# Editing an antibody against YneP

The target is YneP, a putative acyl-CoA thioesterase, and the binder is an antibody Fv made of two variable domains, VH and VL. Every structure and outcome here comes from computational prediction, and no binding has been measured.

Target sequence: MMAKERLNLPSDWHGIAFRVRYQENDPMGVVYHTNYLNWFELGRTEMIRDLGFRYRDMEAAGLLLPLIDASLSYGHPARYDDRVAIYTRITEFSKLRIDYEYKIHLLDEHDTAVGDSSSAGERPIFKRDAELPGTPLTSGSTRHVWVNKDFKPVRLDKQVPALYYALVESLQM

Starting design: VH: EVQLVESGGGLVQPGGSLRLSCAASEFTLSSYQMSWVRQAPGKGLEWVSVIYMDGESDYADSVKGRFTISRDSSKNTLYLQMNSLRAEDTAVYYCARTSFLIGFKYWGQGTLVTVSS VL: DIQMTQPPSPLFASVGDRVTITCRASQSLSDLRAWYQQKPGKAPKLLIYKISNLASGVPSRFSGSGSETEFTLTISSLQPDDFATYYCQQQWLSAWTFGQGTKVEIK

Here is the predicted structure of the unmutated complex.
Amino acid sequence: MMAKERLNLPSDWHGIAFRVRYQENDPMGVVYHTNYLNWFELGRTEMIRDLGFRYRDMEAAGLLLPLIDASLSYGHPARYDDRVAIYTRITEFSKLRIDYEYKIHLLDEHDTAVGDSSSAGERPIFKRDAELPGTPLTSGSTRHVWVNKDFKPVRLDKQVPALYYALVESLQM
Amino acid sequence: EVQLVESGGGLVQPGGSLRLSCAASEFTLSSYQMSWVRQAPGKGLEWVSVIYMDGESDYADSVKGRFTISRDSSKNTLYLQMNSLRAEDTAVYYCARTSFLIGFKYWGQGTLVTVSS
Amino acid sequence: DIQMTQPPSPLFASVGDRVTITCRASQSLSDLRAWYQQKPGKAPKLLIYKISNLASGVPSRFSGSGSETEFTLTISSLQPDDFATYYCQQQWLSAWTFGQGTKVEIK
Repeated sequence: MMAKERLNLPSDWHGIAFRVRYQENDPMGVVYHTNYLNWFELGRTEMIRDLGFRYRDMEAAGLLLPLIDASLSYGHPARYDDRVAIYTRITEFSKLRIDYEYKIHLLDEHDTAVGDSSSAGERPIFKRDAELPGTPLTSGSTRHVWVNKDFKPVRLDKQVPALYYALVESLQM
Repeated sequence: EVQLVESGGGLVQPGGSLRLSCAASEFTLSSYQMSWVRQAPGKGLEWVSVIYMDGESDYADSVKGRFTISRDSSKNTLYLQMNSLRAEDTAVYYCARTSFLIGFKYWGQGTLVTVSS
Repeated sequence: DIQMTQPPSPLFASVGDRVTITCRASQSLSDLRAWYQQKPGKAPKLLIYKISNLASGVPSRFSGSGSETEFTLTISSLQPDDFATYYCQQQWLSAWTFGQGTKVEIK
């Protein structure tokens, strides 16, 4: 498949795990709903890092990626000291846009299928149709556009060809 | 198994033109990024040009406007058209199957281009 | 313009030595960085990609590590087959840049 304006199928899932911190909870004793957006950011940031790219390097190259739309669907709450996994995949990819889907699952205390957020290069990839480890809690999506420092749309393949073609290459697998 | 075989090198006068070919076997050339990399005698490696899977191309500043990378899917062959050749273009020219994620994994044997009056 | 600087040639070493070659970049780079080995009359051979990943068929005595502006090829115990020229390479933005090469020679 050559580079296309959008994907035919979602990518495989990138997985990363971490432990819910005390400060992420609200007075009801569950994770405050806005913290799931922070977790989505962690998921996509670390997925891109595992491709070999840091957002600060992209910013130094004049590329920004503002979020223009977010959605969440809450099933069950996460709680302080839970071990959770964030699964992230790309659902739309083009020279102008990138969209992500997220699933947050509760992991068993001793589940080793997903590595923690500090362990680069140990993070698993799960097939797009695989059952993801853990018990589903929350899902969501985010939509983004590629822009320059003046917040004007830019083509990723012109601004940072390395990232664009690395994504094309990785998504063909 | 994957093989890349360059041809078309030779002696050419400054200002002249030459077309290099790279025949690929055991894979479909148009499904991969392909590059030309050159090495002047006794010197290091210099990337020259890439053609991406979508048909877009890029060039090193030193050859931009003078060299054109292209491919012919029916012949499974990569080309480098070199115009307005200069003495500093003298080098062994390699074709390589390239990847942003992996780098230059498969290389041909190289073909020598000598630009001399 | 991204400049990649390696130690000057030659780098003298003996069989069994631990050899390190550090490549320094003129600016912060992505992790899309690689090492190549080249012997006279031959095309380069990929050793390491994405800073620390060993290419298939490359002996485990080769390893890579790095940061934003530096990355290093290490040969843990130099073998006779390892006397060659080594090139670092980066592929960031639209520029694909090689270092000038470092020739490892017998001491």

Residues are numbered sequentially along each chain, rather than by an antibody scheme. Binder residues carry a VH or VL label.

The site on YneP has two parts. One runs from Arg49 to Ala61, where a short loop containing Gly52, Phe53 and Arg54 links helical segments, and it faces VL. The other is a helix near the C-terminus, from Ala162 to Gln172, which mostly faces VH. Each mutant is made from the working design, the best so far, and compared with it.

## VH Q33L and VH S99Y

Q: What happens when VH Q33L is combined with VH S99Y?

A: Predicted affinity is far lower. In the starting design, VH Gln33 grazes target Tyr165 and Glu169, and VH Ser99 hydrogen-bonds to Glu169. The mutant cannot be placed reliably on the target, so there are no new contacts to inspect and neither edit can be singled out.

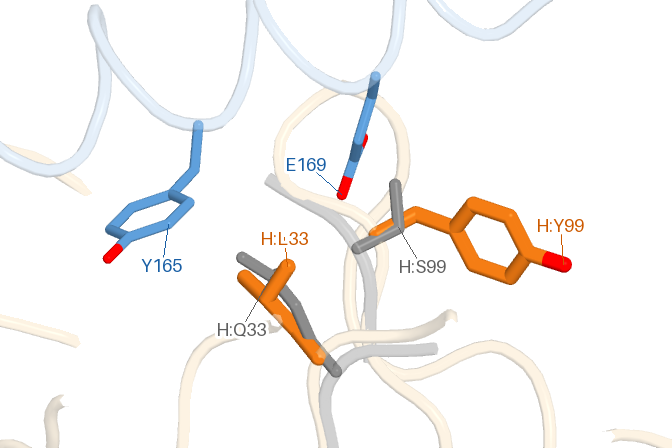
VH Q33L and VH S99Y near target Tyr165 and Glu169, with old side chains in gray, new ones in orange and target residues in blue. Here and below, any dashes link polar atoms that lie close in one sampled model; the discussion ignores those that don't recur across predictions.

## VH L101Y and VL L32E

Q: How do VH L101Y and VL L32E fare together?

A: This mutant is a much poorer predicted binder. VH Leu101 in CDR-H3 lies against target Ala166, Glu169 and Ser170, while VL Leu32 in CDR-L1 rests on Phe53. With both replaced, no dependable complex emerges. Extra bulk at the helix or a charge beside the phenyl ring could each be responsible.

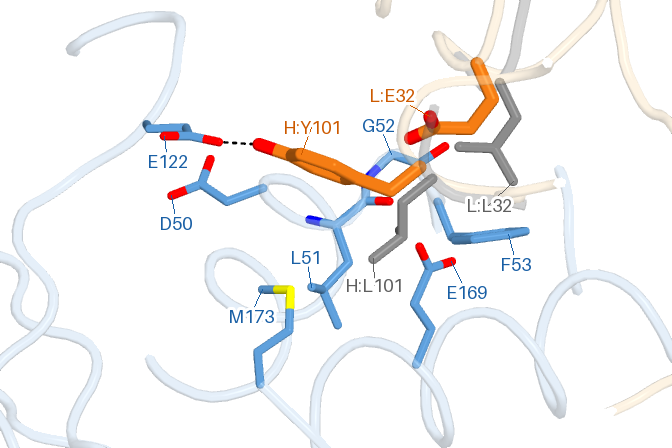
VH L101Y and VL L32E, with target residues including Gly52, Phe53 and Glu169.

## VH Q33R

Q: What does VH Q33R do on its own?

A: The modelled interaction gets far weaker. Arginine in this CDR-H1 position might be expected to pair with target Glu169, which the glutamine only brushes, but the binding arrangement becomes too uncertain to read. A long, charged side chain may be hard to accommodate here.

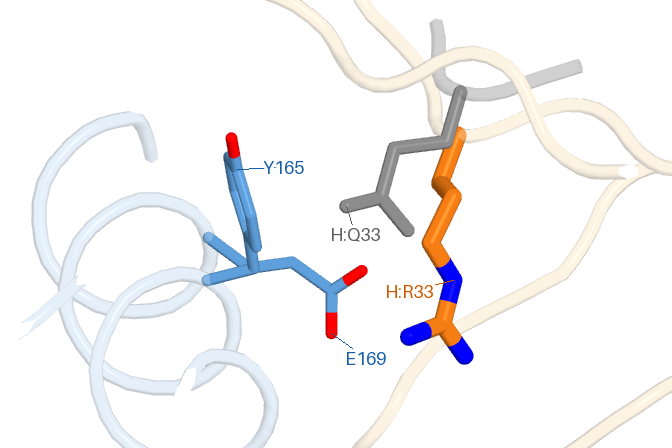
VH Q33R beside target Tyr165 and Glu169.

## VH M53I and VL L93G

Q: What is the effect of VH M53I with VL L93G?

A: The pair is predicted to be neutral. VH Met53 in CDR-H2 contacts target Val168 and Gln172, whereas isoleucine only skims Gln172. In CDR-L3, VL Gly93 gives up the leucine's contact with Val160 and its backbone hydrogen bond to Ala162. These contacts appear dispensable, and the starting design stays.

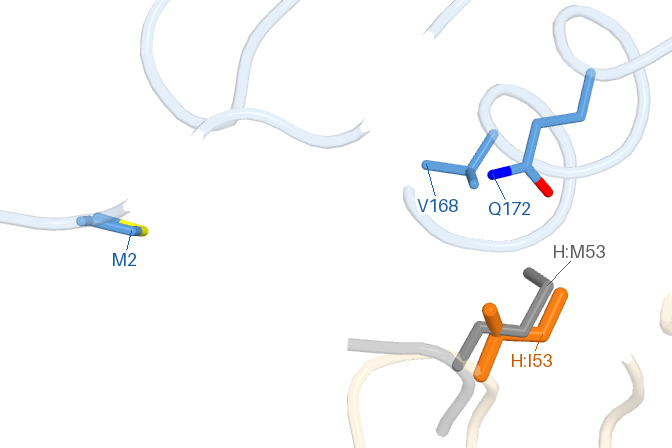
VH M53I with target Met2, Val168 and Gln172.

## VH D58Y and VL D31S

Q: Where do VH D58Y and VL D31S take the design?

A: Predicted affinity is lower. VH Asp58 has no lasting target contact, and tyrosine only grazes Asp157 and Pro161. VL Ser31 keeps the aspartate's backbone hydrogen bond to target Gly52 and adds another, but loses the salt bridge to Arg54. That loss may matter, though the two edits cannot be separated.

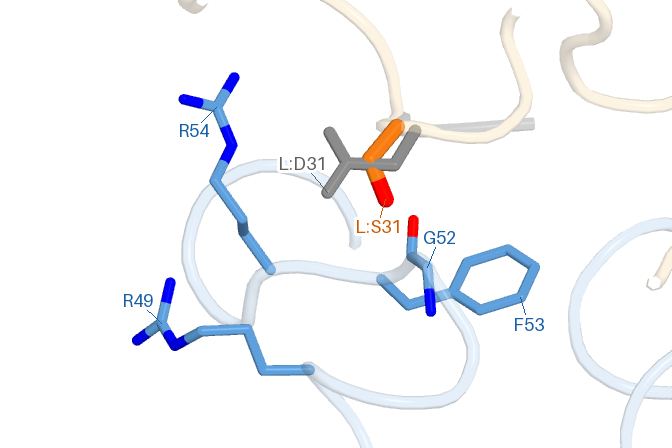
VL D31S with target Arg49, Gly52, Phe53 and Arg54.

## VH M53I

Q: What does VH M53I do without a second edit?

A: Predicted affinity is essentially unchanged. Isoleucine holds on to target Val168 and lets go of Gln172. Either hydrophobic side chain seems adequate at this end of the helix, and the working design keeps its methionine.

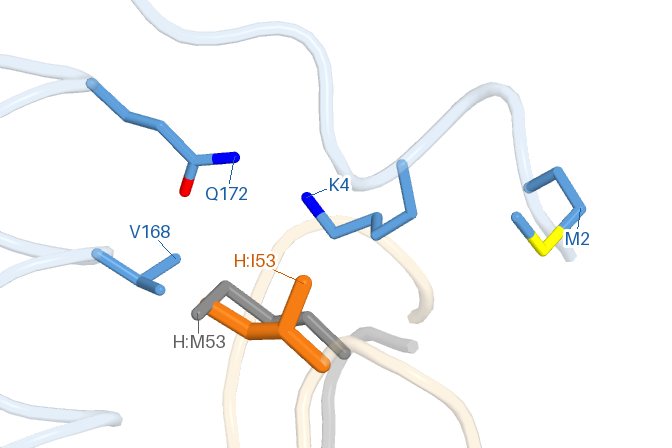
VH M53I near target Val168 and Gln172.

## VL D31L

Q: How does the design respond to VL D31L?

A: The mutant is a better predicted binder and becomes the working design. Leucine keeps the backbone hydrogen bond to target Gly52 and lies against Arg54 instead of forming a salt bridge with it. Neighbouring VL Leu32 now reaches Gly52 too, although VH Asp54 loses a salt bridge to Lys95.

An arginine has a hydrocarbon stem as well as a charged tip. Covering that stem may be worth more than an exposed ion pair, and it is something the small serine could not offer.

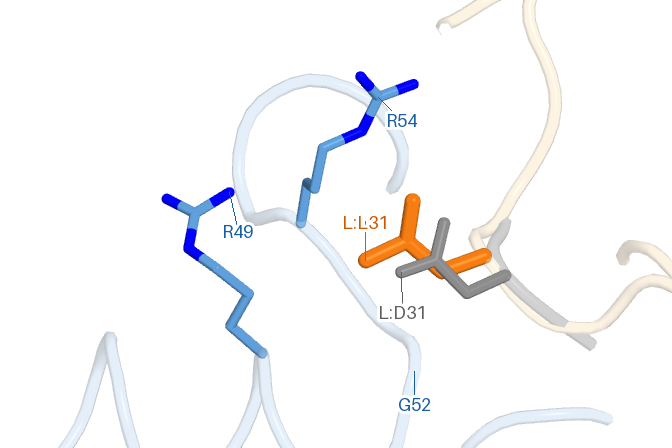
VL D31L with target Arg49, Gly52 and Arg54.

## VH S99L

Q: What follows from VH S99L in CDR-H3?

A: The edit is predicted to be strongly deleterious. Serine's hydrogen bond to target Glu169 gives way to a nonpolar contact, and VH Leu101 loses touch with the same glutamate. The backbone of VH Phe100 gains a hydrogen bond to Glu169, but that does not make up the difference. This spot probably needs a small donor facing the carboxylate.

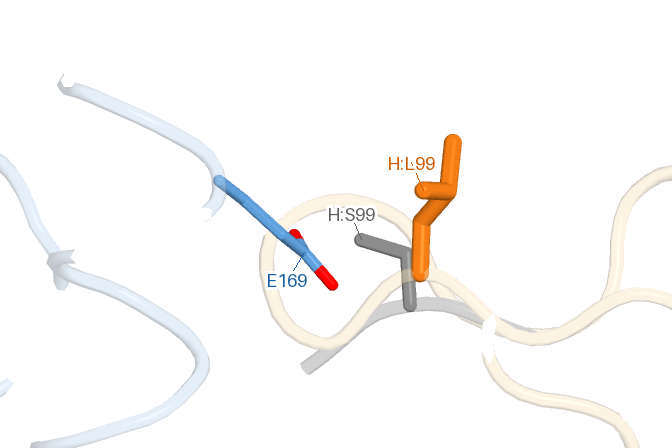
VH S99L beside target Glu169.

## VL L93G

Q: What does VL L93G do by itself?

A: The modelled interaction stays about as strong. Glycine abandons target Val160 and Ala162, while new contacts appear elsewhere, including a hydrogen bond from VL Ser30 to the Gly52 backbone. VL Leu93 remains in the working design, but it seems to contribute little.

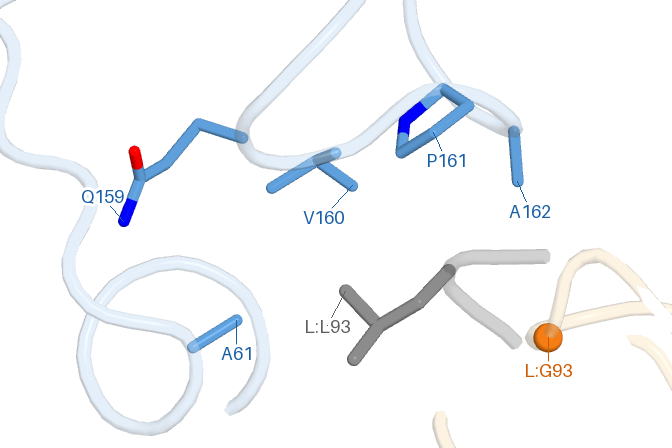
VL L93G with target residues including Val160, Pro161 and Ala162.

## VL L32Y and VL W92Y

Q: What comes of putting in two tyrosines, VL L32Y and VL W92Y?

A: The result is a poorer predicted binder. VL Leu32 covers target Gly52 and Phe53, and VL Trp92 in CDR-L3 spreads over Phe53, Asp57, Met58 and Val160. The tyrosines make only glancing contact with Gly52 and Asp57, respectively. Neither engages Phe53, and the loss of this hydrophobic cluster is a likely explanation.

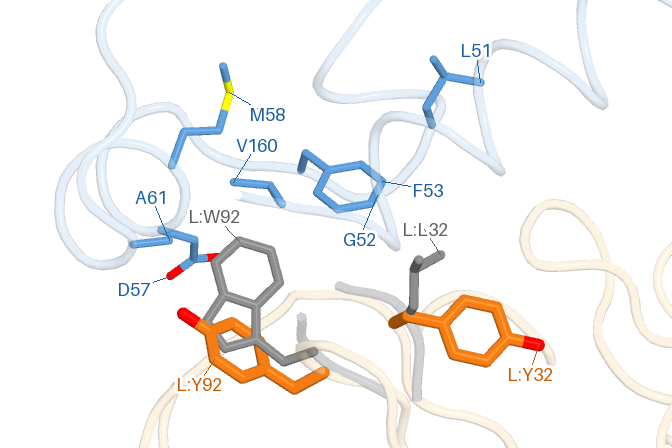
VL W92Y and VL L32Y with target residues including Gly52, Phe53, Asp57, Met58 and Val160.

## VH Y52I

Q: How does VH Y52I in CDR-H2 affect the design?

A: It is predicted to be neutral. Isoleucine sits against target Tyr165 as the tyrosine does, suggesting that nonpolar bulk is enough in this setting. The edit is not carried forward.

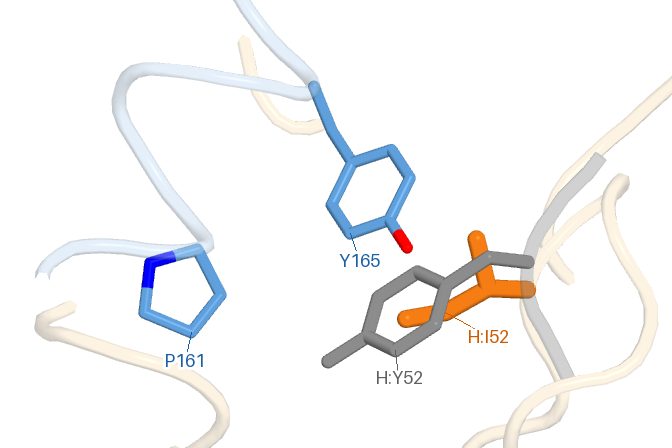
VH Y52I with target Pro161 and Tyr165.

## VH M53I and VH F100Y

Q: What happens when VH M53I is paired with VH F100Y?

A: Predicted affinity holds roughly level. VH Ile53 keeps the contact with target Val168. VH Tyr100, like the phenylalanine, lies along Ala162, Tyr165 and Ala166, though it no longer reaches Pro161. The added hydroxyl finds no evident partner, and neither edit is adopted here.

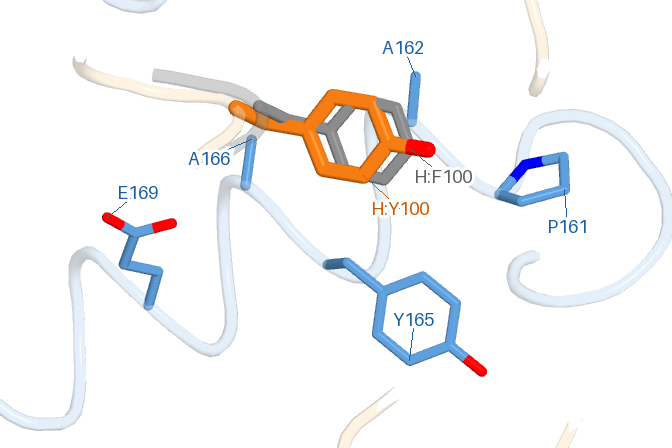
VH F100Y with target Pro161, Ala162, Tyr165, Ala166 and Glu169.

## VH F100Y and VL R33L

Q: And when VH F100Y is paired with VL R33L?

A: The modelled interaction gets stronger, and both edits enter the working design. VH Tyr100 covers the same helix face as in the previous mutant. VL Leu33 makes no steady contact, but it removes a positive charge that sat close to target Arg54. VL Ser30 gains hydrogen bonds to Asp57 and the Arg54 backbone, while VL Leu93 loses its contacts.

Relief of charge repulsion is a plausible reason for the gain, although VL R33L is never tested alone.

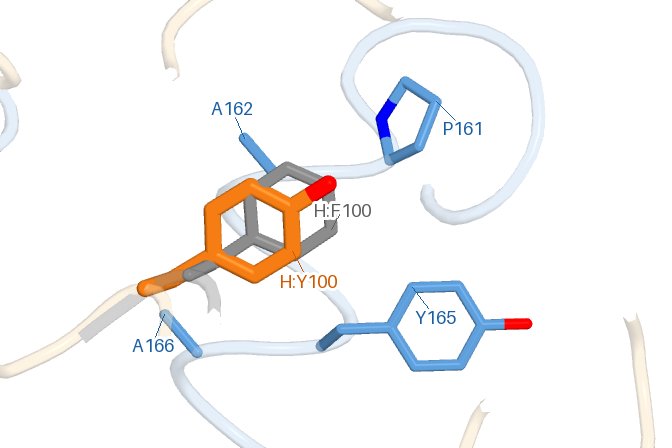
VH F100Y with target Pro161, Ala162, Tyr165 and Ala166.

## VH Q33F and VL A95P

Q: What do VH Q33F and VL A95P do together?

A: They are predicted to be beneficial, and both are carried forward. Where glutamine only brushes target Tyr165, VH Phe33 presses against both Tyr165 and Glu169. A flat, uncharged ring may fit this space in a way arginine does not. A few contacts lapse elsewhere, including a salt bridge from VL Lys50 to target Glu122.

VL position 95 has no lasting target contact before or after. Proline could still act by stiffening CDR-L3, so the credit belongs to the pair.

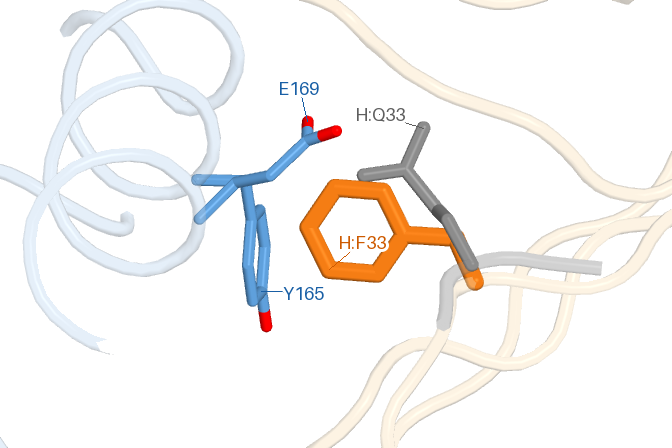
VH Q33F with target Tyr165 and Glu169.

## VH Y52I and VL L31I

Q: How does the design take two isoleucines, VH Y52I and VL L31I?

A: Predicted affinity is much lower. VL Leu31 by now touches target Arg49, Gly52 and Arg54. Isoleucine retains only the Gly52 contact and loses the backbone hydrogen bond, perhaps because it branches closer to the main chain. VH Ile52 still meets Tyr165, but VH Asp54 loses its hydrogen bond to that residue. VH Y52I is neutral in an earlier background, which casts suspicion on VL L31I without isolating it.

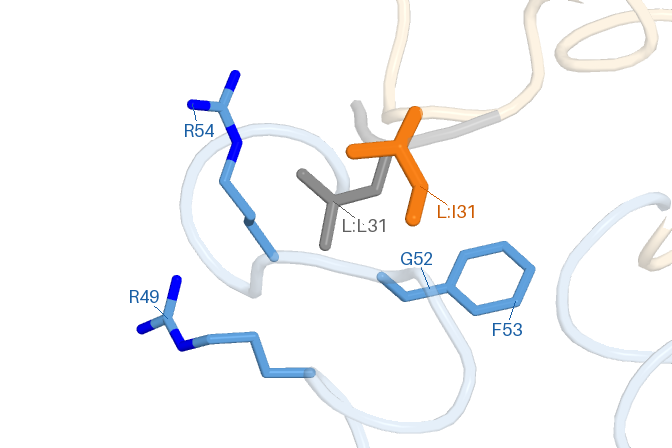
VL L31I with target Arg49, Gly52, Phe53 and Arg54.

## VH Y52G and VH S99T

Q: What is the outcome of VH Y52G with VH S99T?

A: The modelled interaction gets far weaker. VH Gly52 has no side chain to offer target Tyr165, and VH Asp54 also stops resting against that ring. VH Thr99 has a hydroxyl, yet only grazes Glu169 and does not reproduce serine's hydrogen bond. Either loss could be costly, and new contacts from the rest of CDR-H3 do not compensate.

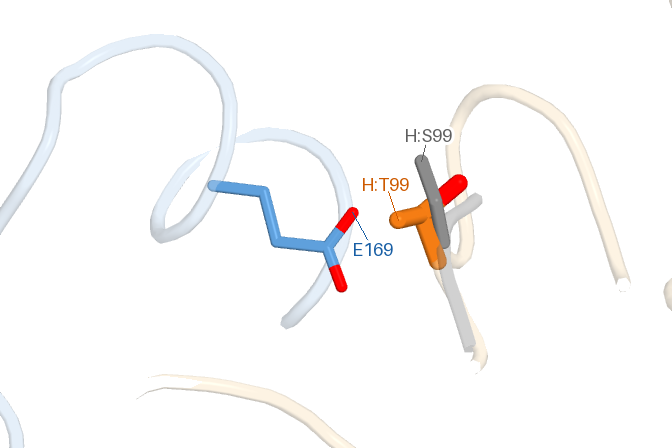
VH S99T beside target Glu169.

## VH Y100W and VL K50W

Q: What about two tryptophans, VH Y100W and VL K50W?

A: This mutant is a far poorer predicted binder. VH Trp100 preserves the tyrosine's contacts. In CDR-L2, VL Trp50 lies over target Asp50, Leu51 and Gly52 but loses lysine's hydrogen bond to the Asp50 backbone. VH Asp54 also comes away from Tyr165. The larger rings may shift the whole Fv, though the contacts do not show which is responsible.

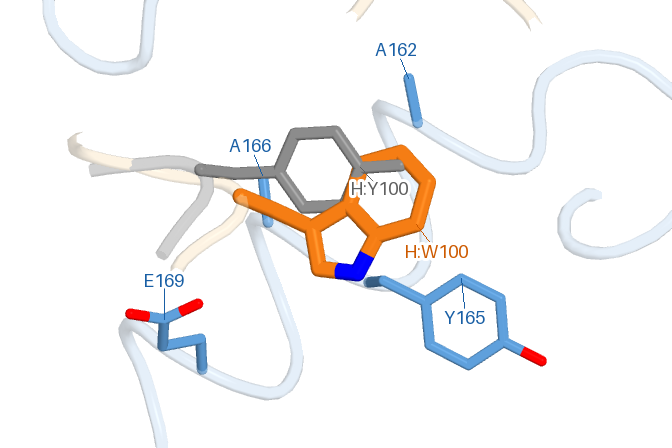
VH Y100W with target Ala162, Tyr165, Ala166 and Glu169.

## The final design

The best design overall carries VH Q33F and F100Y together with VL D31L, R33L and A95P. Its predicted affinity is far higher than that of the starting design, and its interface is modelled with confidence.

Final design: VH: EVQLVESGGGLVQPGGSLRLSCAASEFTLSSYFMSWVRQAPGKGLEWVSVIYMDGESDYADSVKGRFTISRDSSKNTLYLQMNSLRAEDTAVYYCARTSYLIGFKYWGQGTLVTVSS VL: DIQMTQPPSPLFASVGDRVTITCRASQSLSLLLAWYQQKPGKAPKLLIYKISNLASGVPSRFSGSGSETEFTLTISSLQPDDFATYYCQQQWLSPWTFGQGTKVEIK

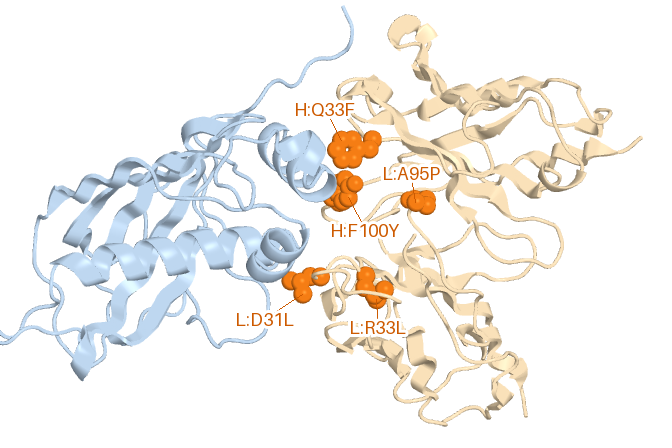
The whole final complex, with the target in pale blue, the binder in pale orange and side chains that differ from the start as orange spheres.

## What YneP wants from a binder

On the C-terminal helix, the predictions favor surrounding target Tyr165 with nonpolar bulk: phenylalanine at VH 33, tyrosine or phenylalanine at VH 100, and a substantial side chain at VH 52. VH Asp54 adds a hydrogen bond to that ring's hydroxyl. Target Glu169 is best served by the small VH Ser99, with VH Leu101 alongside. Every mutant that replaces this serine is a much poorer predicted binder, as is the one with arginine at VH 33.

Around the Gly52 to Arg54 loop, the predictions favor leucine at VL 31, keeping its backbone hydrogen bond to Gly52, and VL Leu32 and Trp92 against target Phe53. VL Ser30 and Lys50 supply hydrogen bonds to the target backbone. Although they come from paired edits, the results argue against a positive charge at VL 33 near target Arg54, isoleucine at VL 31, and tryptophans at both VH 100 and VL 50. VH 53 and VL 93 tolerate the edits tried, so the modelled interaction appears to depend on them far less.